A tryptophan on a helix is the most distinctive residue of this site on the Lsr2-like protein from Actinomycetota. The surface around it mixes helix, strand and loop residues, many of them hydrophobic or acidic.

Target sequence: MVQKTQVILVDDIDGSEADETVTFALDGVSYEIDLTSAHASELRDAFATWIGHARKQGGGRGAGRAPGGGARRGRTDREQLAKIREWARENGYQVSDRGRIPGNVLEAFQAAH

Starting minibinder, 72 residues: SREMRILAFIFLVIFKISEKQVRKNPGEKFRIKREFLRILRSFERIAGRHSRFARRLSRKRLRKLNAVVANQ

Structure prediction before any mutation:
């Protein structure tokens, strides 16, 4: 006999069975919400409208570089950490090229973002 | 308009997240309310020509969240 554990997600908008969990962050605060695929698509479309009005951080020549579709934890974490390190150097903090970001740097980044 | 419906949906989503968090973590209710207000204010700032509508939505959602917080 096979034992199976099942997690049932409930759509936070209407209480129906959810299909995915959507996460986002704003001003250094992370949010997550469980949604049907329809609600998740609607949320992503809504954010796309406002993101299109936003100024991107870091100027420069990011031509052709898009985040990978495969959300491997290592790649996503590496990109996030690189952004924090870049910010820290611009703000006078001493950070390494790899490894742990010092707690004081992370707290300063979160307070500023 | 479509932009107003989009904004209303975003505010509903943020409210539902905050409501769930308050019910799940009543000891954090005032921190959650503070964060809720901060994100709503951010959307009010970028609402552009819909800023009066966004402020009205924020007041409505704040009243609803205040009721949830008071019930905890």
């Amino acid at each position: 006999m096979v034992q199976k554990t099942q997690v049932i997600l409930v759509d936070d908008i209407d209480g129906s069975e959810a299909d995915e969990t959507v996460t986002f962050a704003l001003d250094g605060v992370s949010y997550e919400i469980d949604l049907t695929s329809a609600h998740a698509s609607e949320l992503r479309d809504a954010f796309a409208t406002w993101i299109g009005h936003a100024r991107k951080q870091g100027g420069g020549r990011g031509a052709g570089r898009a985040p990978g579709g495969g959300a491997r934890r290592g790649r996503t974490d590496r990109e996030q950490l690189a952004k924090i390190r870049e910010w820290a150097r611009e703000n006078g903090y001493q950070v390494s090229d790899r490894g742990r970001i010092p707690g004081n740097v992370l707290e300063a980044f979160q307070a500023a973002h | 308009s479509r932009e107003m419906r989009i904004l209303a949906f975003i505010f509903l989503v943020i409210f539902k997240i905050s409501e769930k968090q308050v019910r799940k973590n009543p000891g954090e209710k005032f921190r959650i309310k503070r964060e809720f207000l901060r994100i709503l204010r951010s959307f009010e700032r970028i609402a552009g020509r819909h800023s009066r509508f966004a402020r009205r939505l924020s007041r409505k959602r704040l009243r609803k969240l205040n009721a949830v917080v008071a019930n905890q």

All structures here are predicted, and every outcome is computed from them rather than measured. Each mutant is built on and compared with the template, the best design so far. Substitutions always refer to the binder.

## Mutant 1: K20N

K20N is predicted to bind worse than the starting design. It replaces a long, positive side chain on helix 1 with a short, neutral amide. Neither design is placed reliably on the target, so no contact explains the difference. K20 stays.

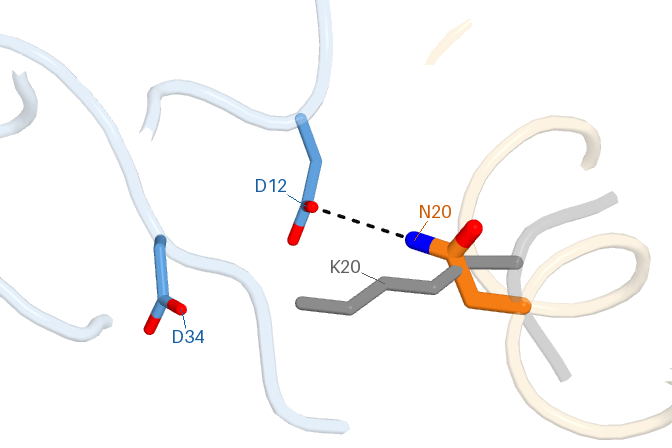
K20N with target D12 and D34, showing the old side chain in gray, the new one in orange and target residues in blue. In every panel, a dashed line is a polar contact in that particular model; only those that persist from model to model count as bonds in the text.

## Mutant 2: L12Q+V13M+E35T+A47V

Computed binding goes down with L12Q+V13M+E35T+A47V. Helix 1 gets a polar group at position 12 and a longer side chain at 13, while helix 2 loses a negative charge and gains a little bulk. The binding mode is still uncertain and no single substitution can be blamed. The starting design remains the template.

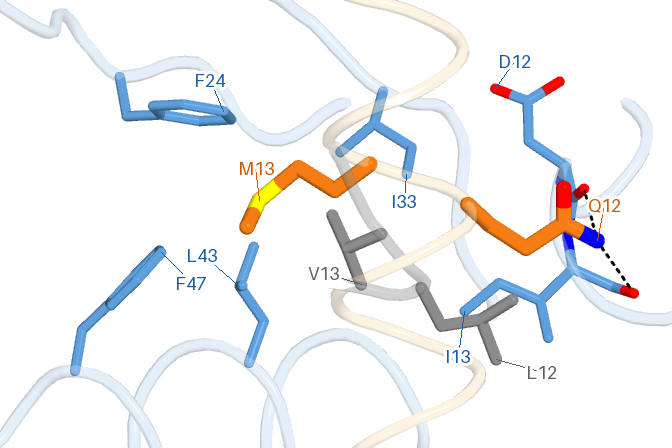
V13M and L12Q with target D12, I13, F24, I33, L43 and F47.

## Mutant 3: I17A

I17A is favored by the calculation. The binder now takes up a well-defined position, with A17 on helix 1 resting against Y31 on a target strand. The branched isoleucine was probably too bulky here, whereas a lone methyl group lets the helix approach the ring. This mutant becomes the template.

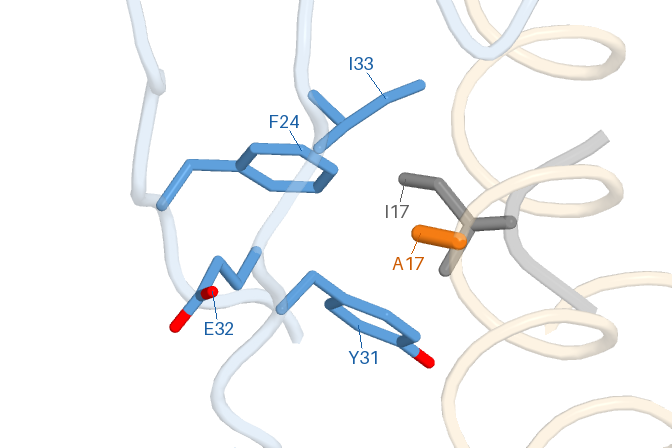
I17A with target F24, Y31, E32 and I33.

## Mutant 4: I6Q+R38D+I39S+I46W

With I6Q+R38D+I39S+I46W, computed binding goes up sharply. Q6 keeps the isoleucine's packing on target A46 and adds a hydrogen bond to target T49. R38 only grazed target D27, and D38 has no lasting contact. Where I39 lay against target L26, S39 meets target Y31 and hydrogen-bonds to it. Binder position 46 leaves target W50 to pack on target A54 and form a backbone hydrogen bond with target Q57.

The binder also shifts, bringing its I10 onto target F47, its I14 onto target L26 and its S42 into a hydrogen bond with target D27. The added packing and hydrogen bonds plausibly account for the gain, though no one substitution can be credited. All four are carried forward.

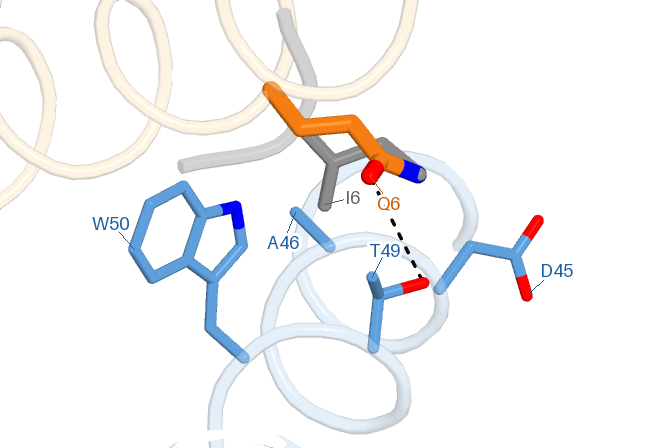
I6Q with target D45, A46, T49 and W50, the old binder laid onto the new pose.

## Mutant 5: D38R

Restoring arginine through D38R leaves computed binding about the same. R38 reaches the backbone of target D27 with a hydrogen bond that D38 lacks, but a bond made by such a flexible side chain may add little. This suggests that R38D contributed little to mutant 4. The template keeps D38.

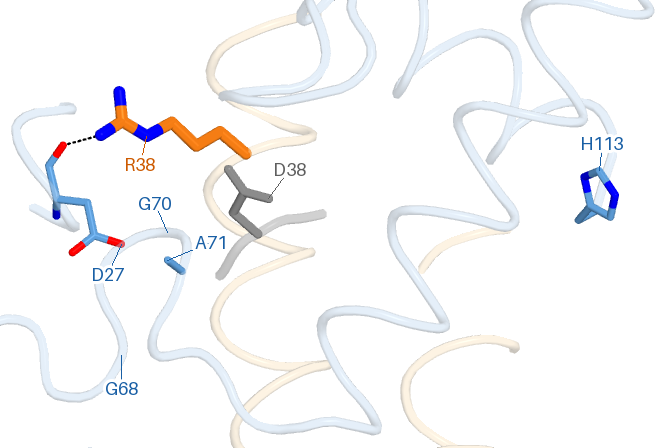
D38R with target D27, G68, G70, A71 and H113.

## Mutant 6: F9K+K33H

F9K+K33H is predicted to bind much more weakly. The F9 ring lies across H39, E42 and L43 on the target helix, while K9 merely brushes E42. Binder position 33 has no stable contact in either form.

As the binder moves, its W46 picks up target W50, but its I10 loses that tryptophan and its I14 and F43 lose target L26. Removing the ring is the likelier cause, although the two substitutions are not separated. Neither is kept.

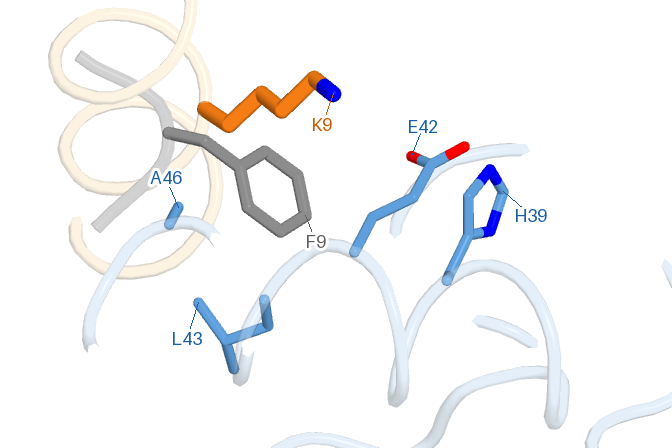
F9K with target H39, E42, L43 and A46.

## Mutant 7: K20R

The calculation disfavors K20R. In the template, K20 packs against target D12 and forms salt bridges with target D12 and D34. Arginine preserves the bridges, but the packing is lost and the binder shifts. Charge alone seems insufficient: the slimmer lysine may fit these aspartates better than a broad guanidinium group does. K20 is retained.

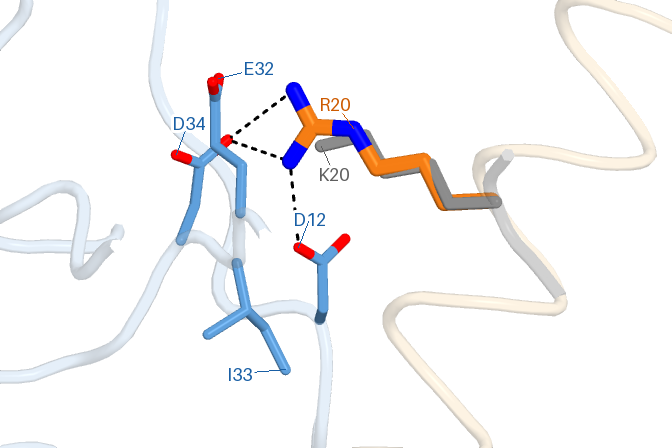
K20R with target D12, E32, I33 and D34.

## Mutant 8: Q6F+D38E+F43N+A47K

Computed binding drops steeply for Q6F+D38E+F43N+A47K, and the binder can no longer be placed with confidence. F6 cannot make the side-chain hydrogen bond from Q6 to target T49. N43 puts a small amide where a ring packed on target L26, F47 and W50, and K47 puts a charge where alanine met target W50. Any of these could hurt, while D38E looks milder. The template is unchanged.

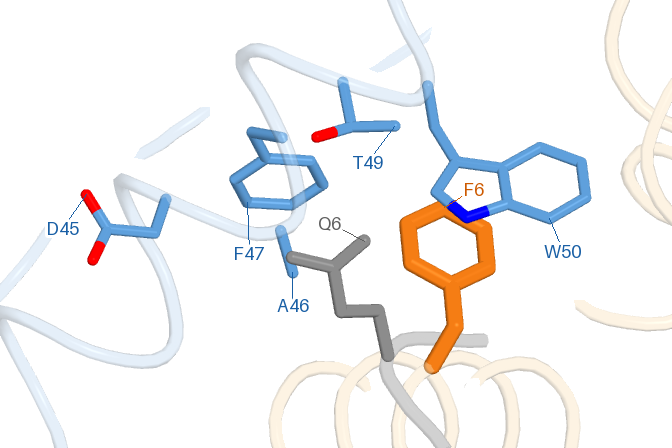
Q6F with target D45, A46, F47, T49 and W50, the mutant laid onto the template's pose.

## Mutant 9: V13F

V13F is strongly disfavored by the calculation. V13 nestles among target F24, I33 and L43, where strands and helix meet, and the mutant has no dependable binding mode. Both side chains are hydrophobic, so the likely problem is a ring too large for the space. Valine stays.

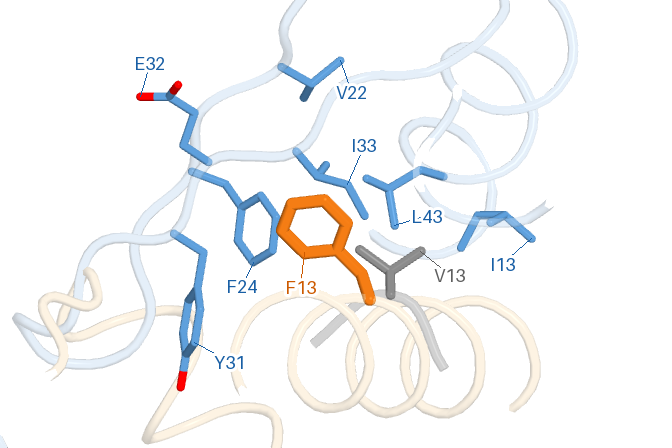
V13F with target residues including F24, I33 and L43, the mutant laid onto the template's pose.

## Mutant 10: F43Y

F43Y is predicted to bind far worse. F43 sits against target L26, F47 and W50, whereas Y43 holds no steady contact. Binder I10, L12 and I14 also lose target W50, I13 and L26 respectively, though binder F9 gains target I13. The added hydroxyl is probably costly to bury in this nonpolar patch, and the substitution is dropped.

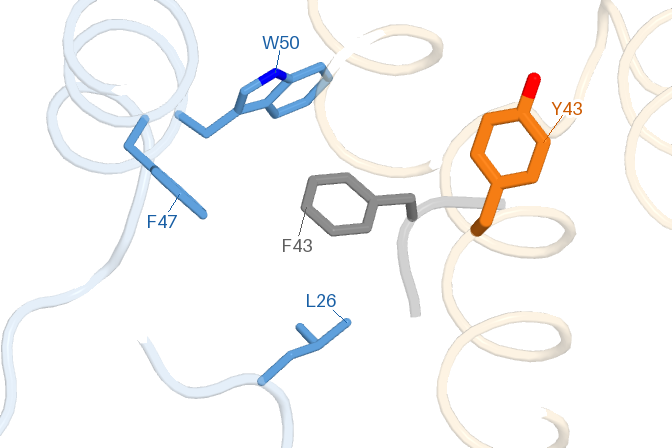
F43Y with target L26, F47 and W50.

## Mutant 11: R5K

With R5K, computed binding goes down. The charge near the start of helix 1 is preserved and neither side chain touches the target consistently, so the contacts do not explain this result. R5 remains.

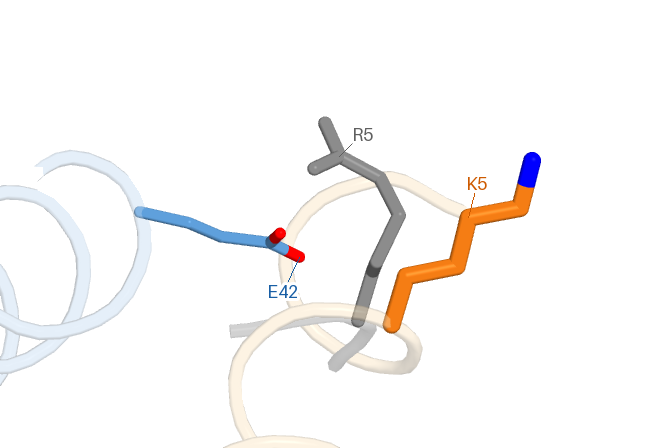
R5K with target E42.

## Mutant 12: F36W

F36W brings a large fall in computed binding. F36 on helix 2 makes only glancing contact with target Y31, yet the mutant cannot be positioned reliably. That light contact hardly explains the loss; the larger indole may crowd the tyrosine or disturb packing between the binder's helices. F36 is kept.

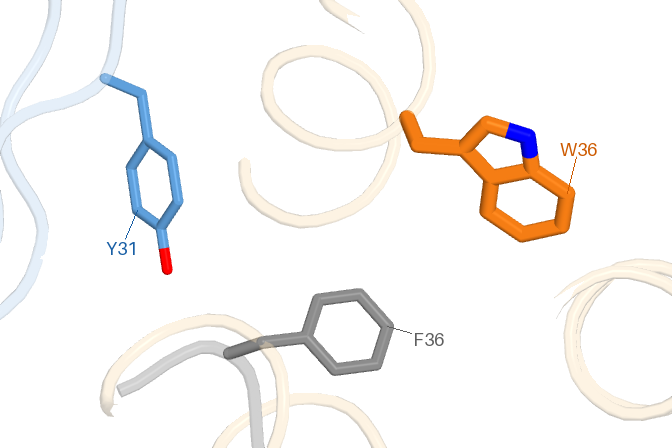
F36W with target Y31, the mutant laid onto the template's pose.

## Mutant 13: E28S+F30L

The calculation strongly disfavors E28S+F30L, and the binding mode becomes uncertain. Neither E28, in the binder's loop, nor F30, early in helix 2, has a lasting target contact in the template. An effect on the turn between the helices is possible, but the contacts offer no explanation. Both substitutions are left behind.

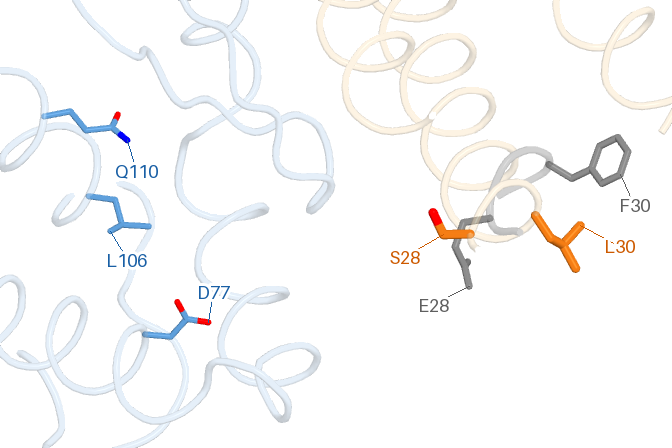
F30L and E28S with target D77, L106 and Q110.

## Mutant 14: F9R

F9R is predicted to bind far more weakly. It removes the ring that covers target H39, E42 and L43, and no reliable placement remains. Together with mutant 6, this suggests that position 9 needs hydrophobic packing more than a positive charge, even with the target's glutamate close by. F9 stays.

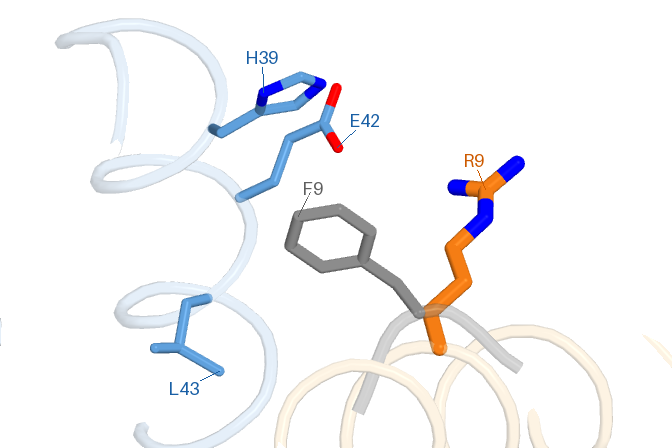
F9R with target H39, E42 and L43.

## Mutant 15: F43M+W46I

F43M+W46I is predicted to bind more tightly. M43 keeps contact with target L26 but gives up target F47 and W50. Binder position 46, isoleucine once more, leaves target A54 and Q57 and returns to target W50. Elsewhere, binder E3 gains packing on target W50, binder S42 meets target L26, and binder R45 forms a salt bridge with target D27, while binder I14 loses target L26.

Two smaller, still nonpolar side chains may let helix 2 settle more comfortably, though their effects cannot be separated. The pair goes into the template.

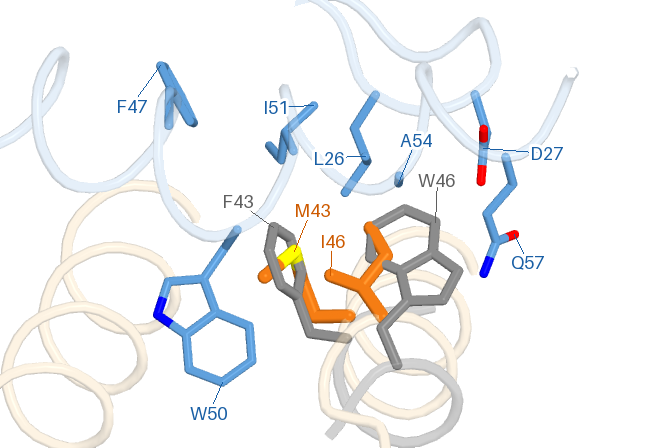
W46I and F43M with target L26, D27, F47, W50, I51, A54 and Q57.

## Mutant 16: A47I

Computed binding goes down with A47I. A47 now only skims target W50, and isoleucine packs against it more fully. More contact need not mean a better fit, and the branched side chain may crowd a ring that already has several binder neighbors. Alanine is retained.

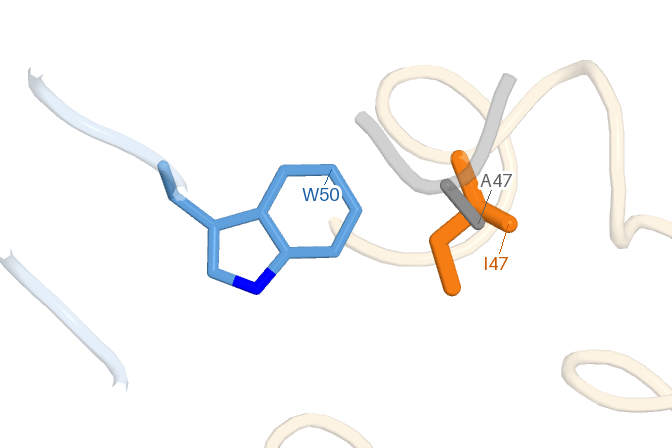
A47I with target W50.

## Mutant 17: L12N+V13K

L12N+V13K is predicted to bind much worse, with no trustworthy placement on the target. In the template, L12 covers target I13, and V13 fits among target F24, I33 and L43. An amide and a charge would probably be costly to strip of water against these hydrophobic residues, though the share of each is unknown. Neither is adopted.

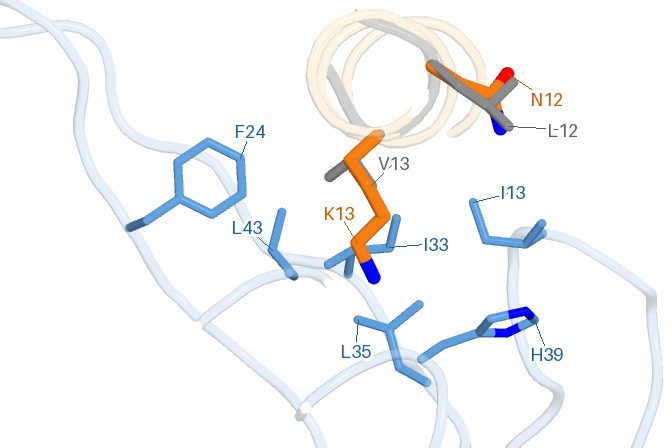
V13K and L12N with target residues including I13, F24, I33 and L43, the mutant laid onto the template's pose.

## Mutant 18: Q6V+V13Y+K20S+S39L

Q6V+V13Y+K20S+S39L is heavily disfavored by the calculation, and its binding mode is unresolved. V6 and L39 lack the polar groups for hydrogen bonds to target T49 and Y31, and S20 cannot form salt bridges with target D12 and D34. Y13 puts a large ring in the valine's place, as in mutant 9. Any or all could contribute, and the template stands.

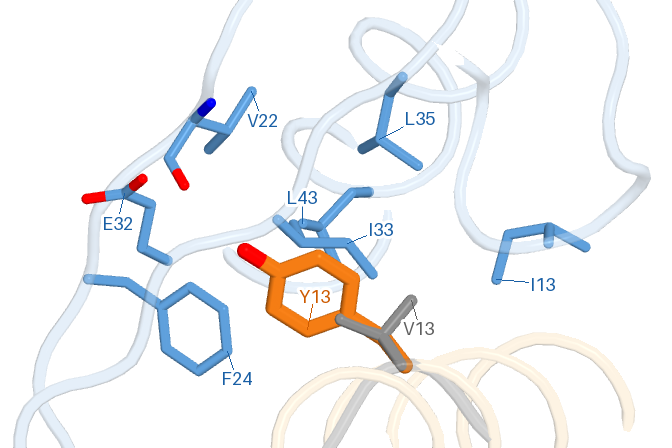
V13Y with target residues including F24, I33 and L43, the mutant laid onto the template's pose.

## What the target wants from a binder

The best design is mutant 15, which has a confidently modelled interface and is predicted to bind far better than the start. Its net substitutions are I6Q+I17A+R38D+I39S+F43M.

Final sequence: SREMRQLAFIFLVIFKASEKQVRKNPGEKFRIKREFLDSLRSMERIAGRHSRFARRLSRKRLRKLNAVVANQ

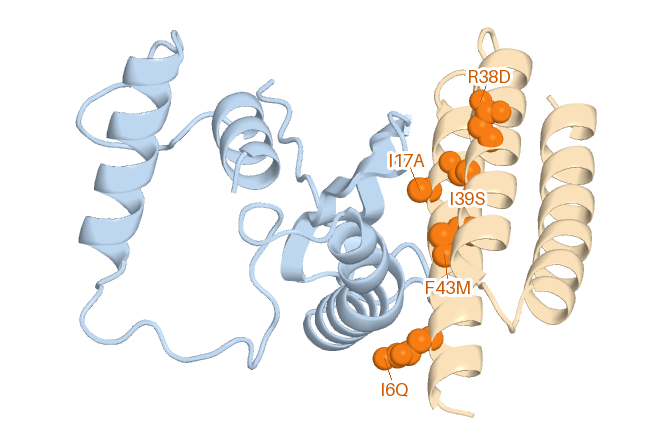
The whole final complex, with the target pale blue, the binder pale orange and side chains that differ from the start as orange spheres.

The predictions favor a hydrophobic face on helix 1 with closely matched sizes: a ring at position 9 over target H39, E42 and L43, a compact valine at 13 among target F24, I33 and L43, and alanine at 17 against target Y31. Binder I10, L12 and I14 extend this face. On helix 2, the favored pair is methionine at 43, on target L26, and isoleucine at 46, which joins binder E3, L7, I10 and H50 around target W50.

Polar contacts border this core. Lysine is preferred at binder position 20, facing target D12 and D34. The best model also has hydrogen bonds from binder Q6, S39 and S42 to target T49, Y31 and D27 respectively, and a salt bridge from binder R45 to target D27, although none of these is tested alone. Binder position 38 accepts either aspartate or arginine.

The calculation disfavors positive charge at binder position 9, a ring at 13, tyrosine at 43, and extra bulk at 17, 36 or 47, as well as the combinations that put polar side chains at 12, 13 or 43. It also favors leaving binder R5 and the E28 and F30 pair as they are, even though they make no steady contact with the target.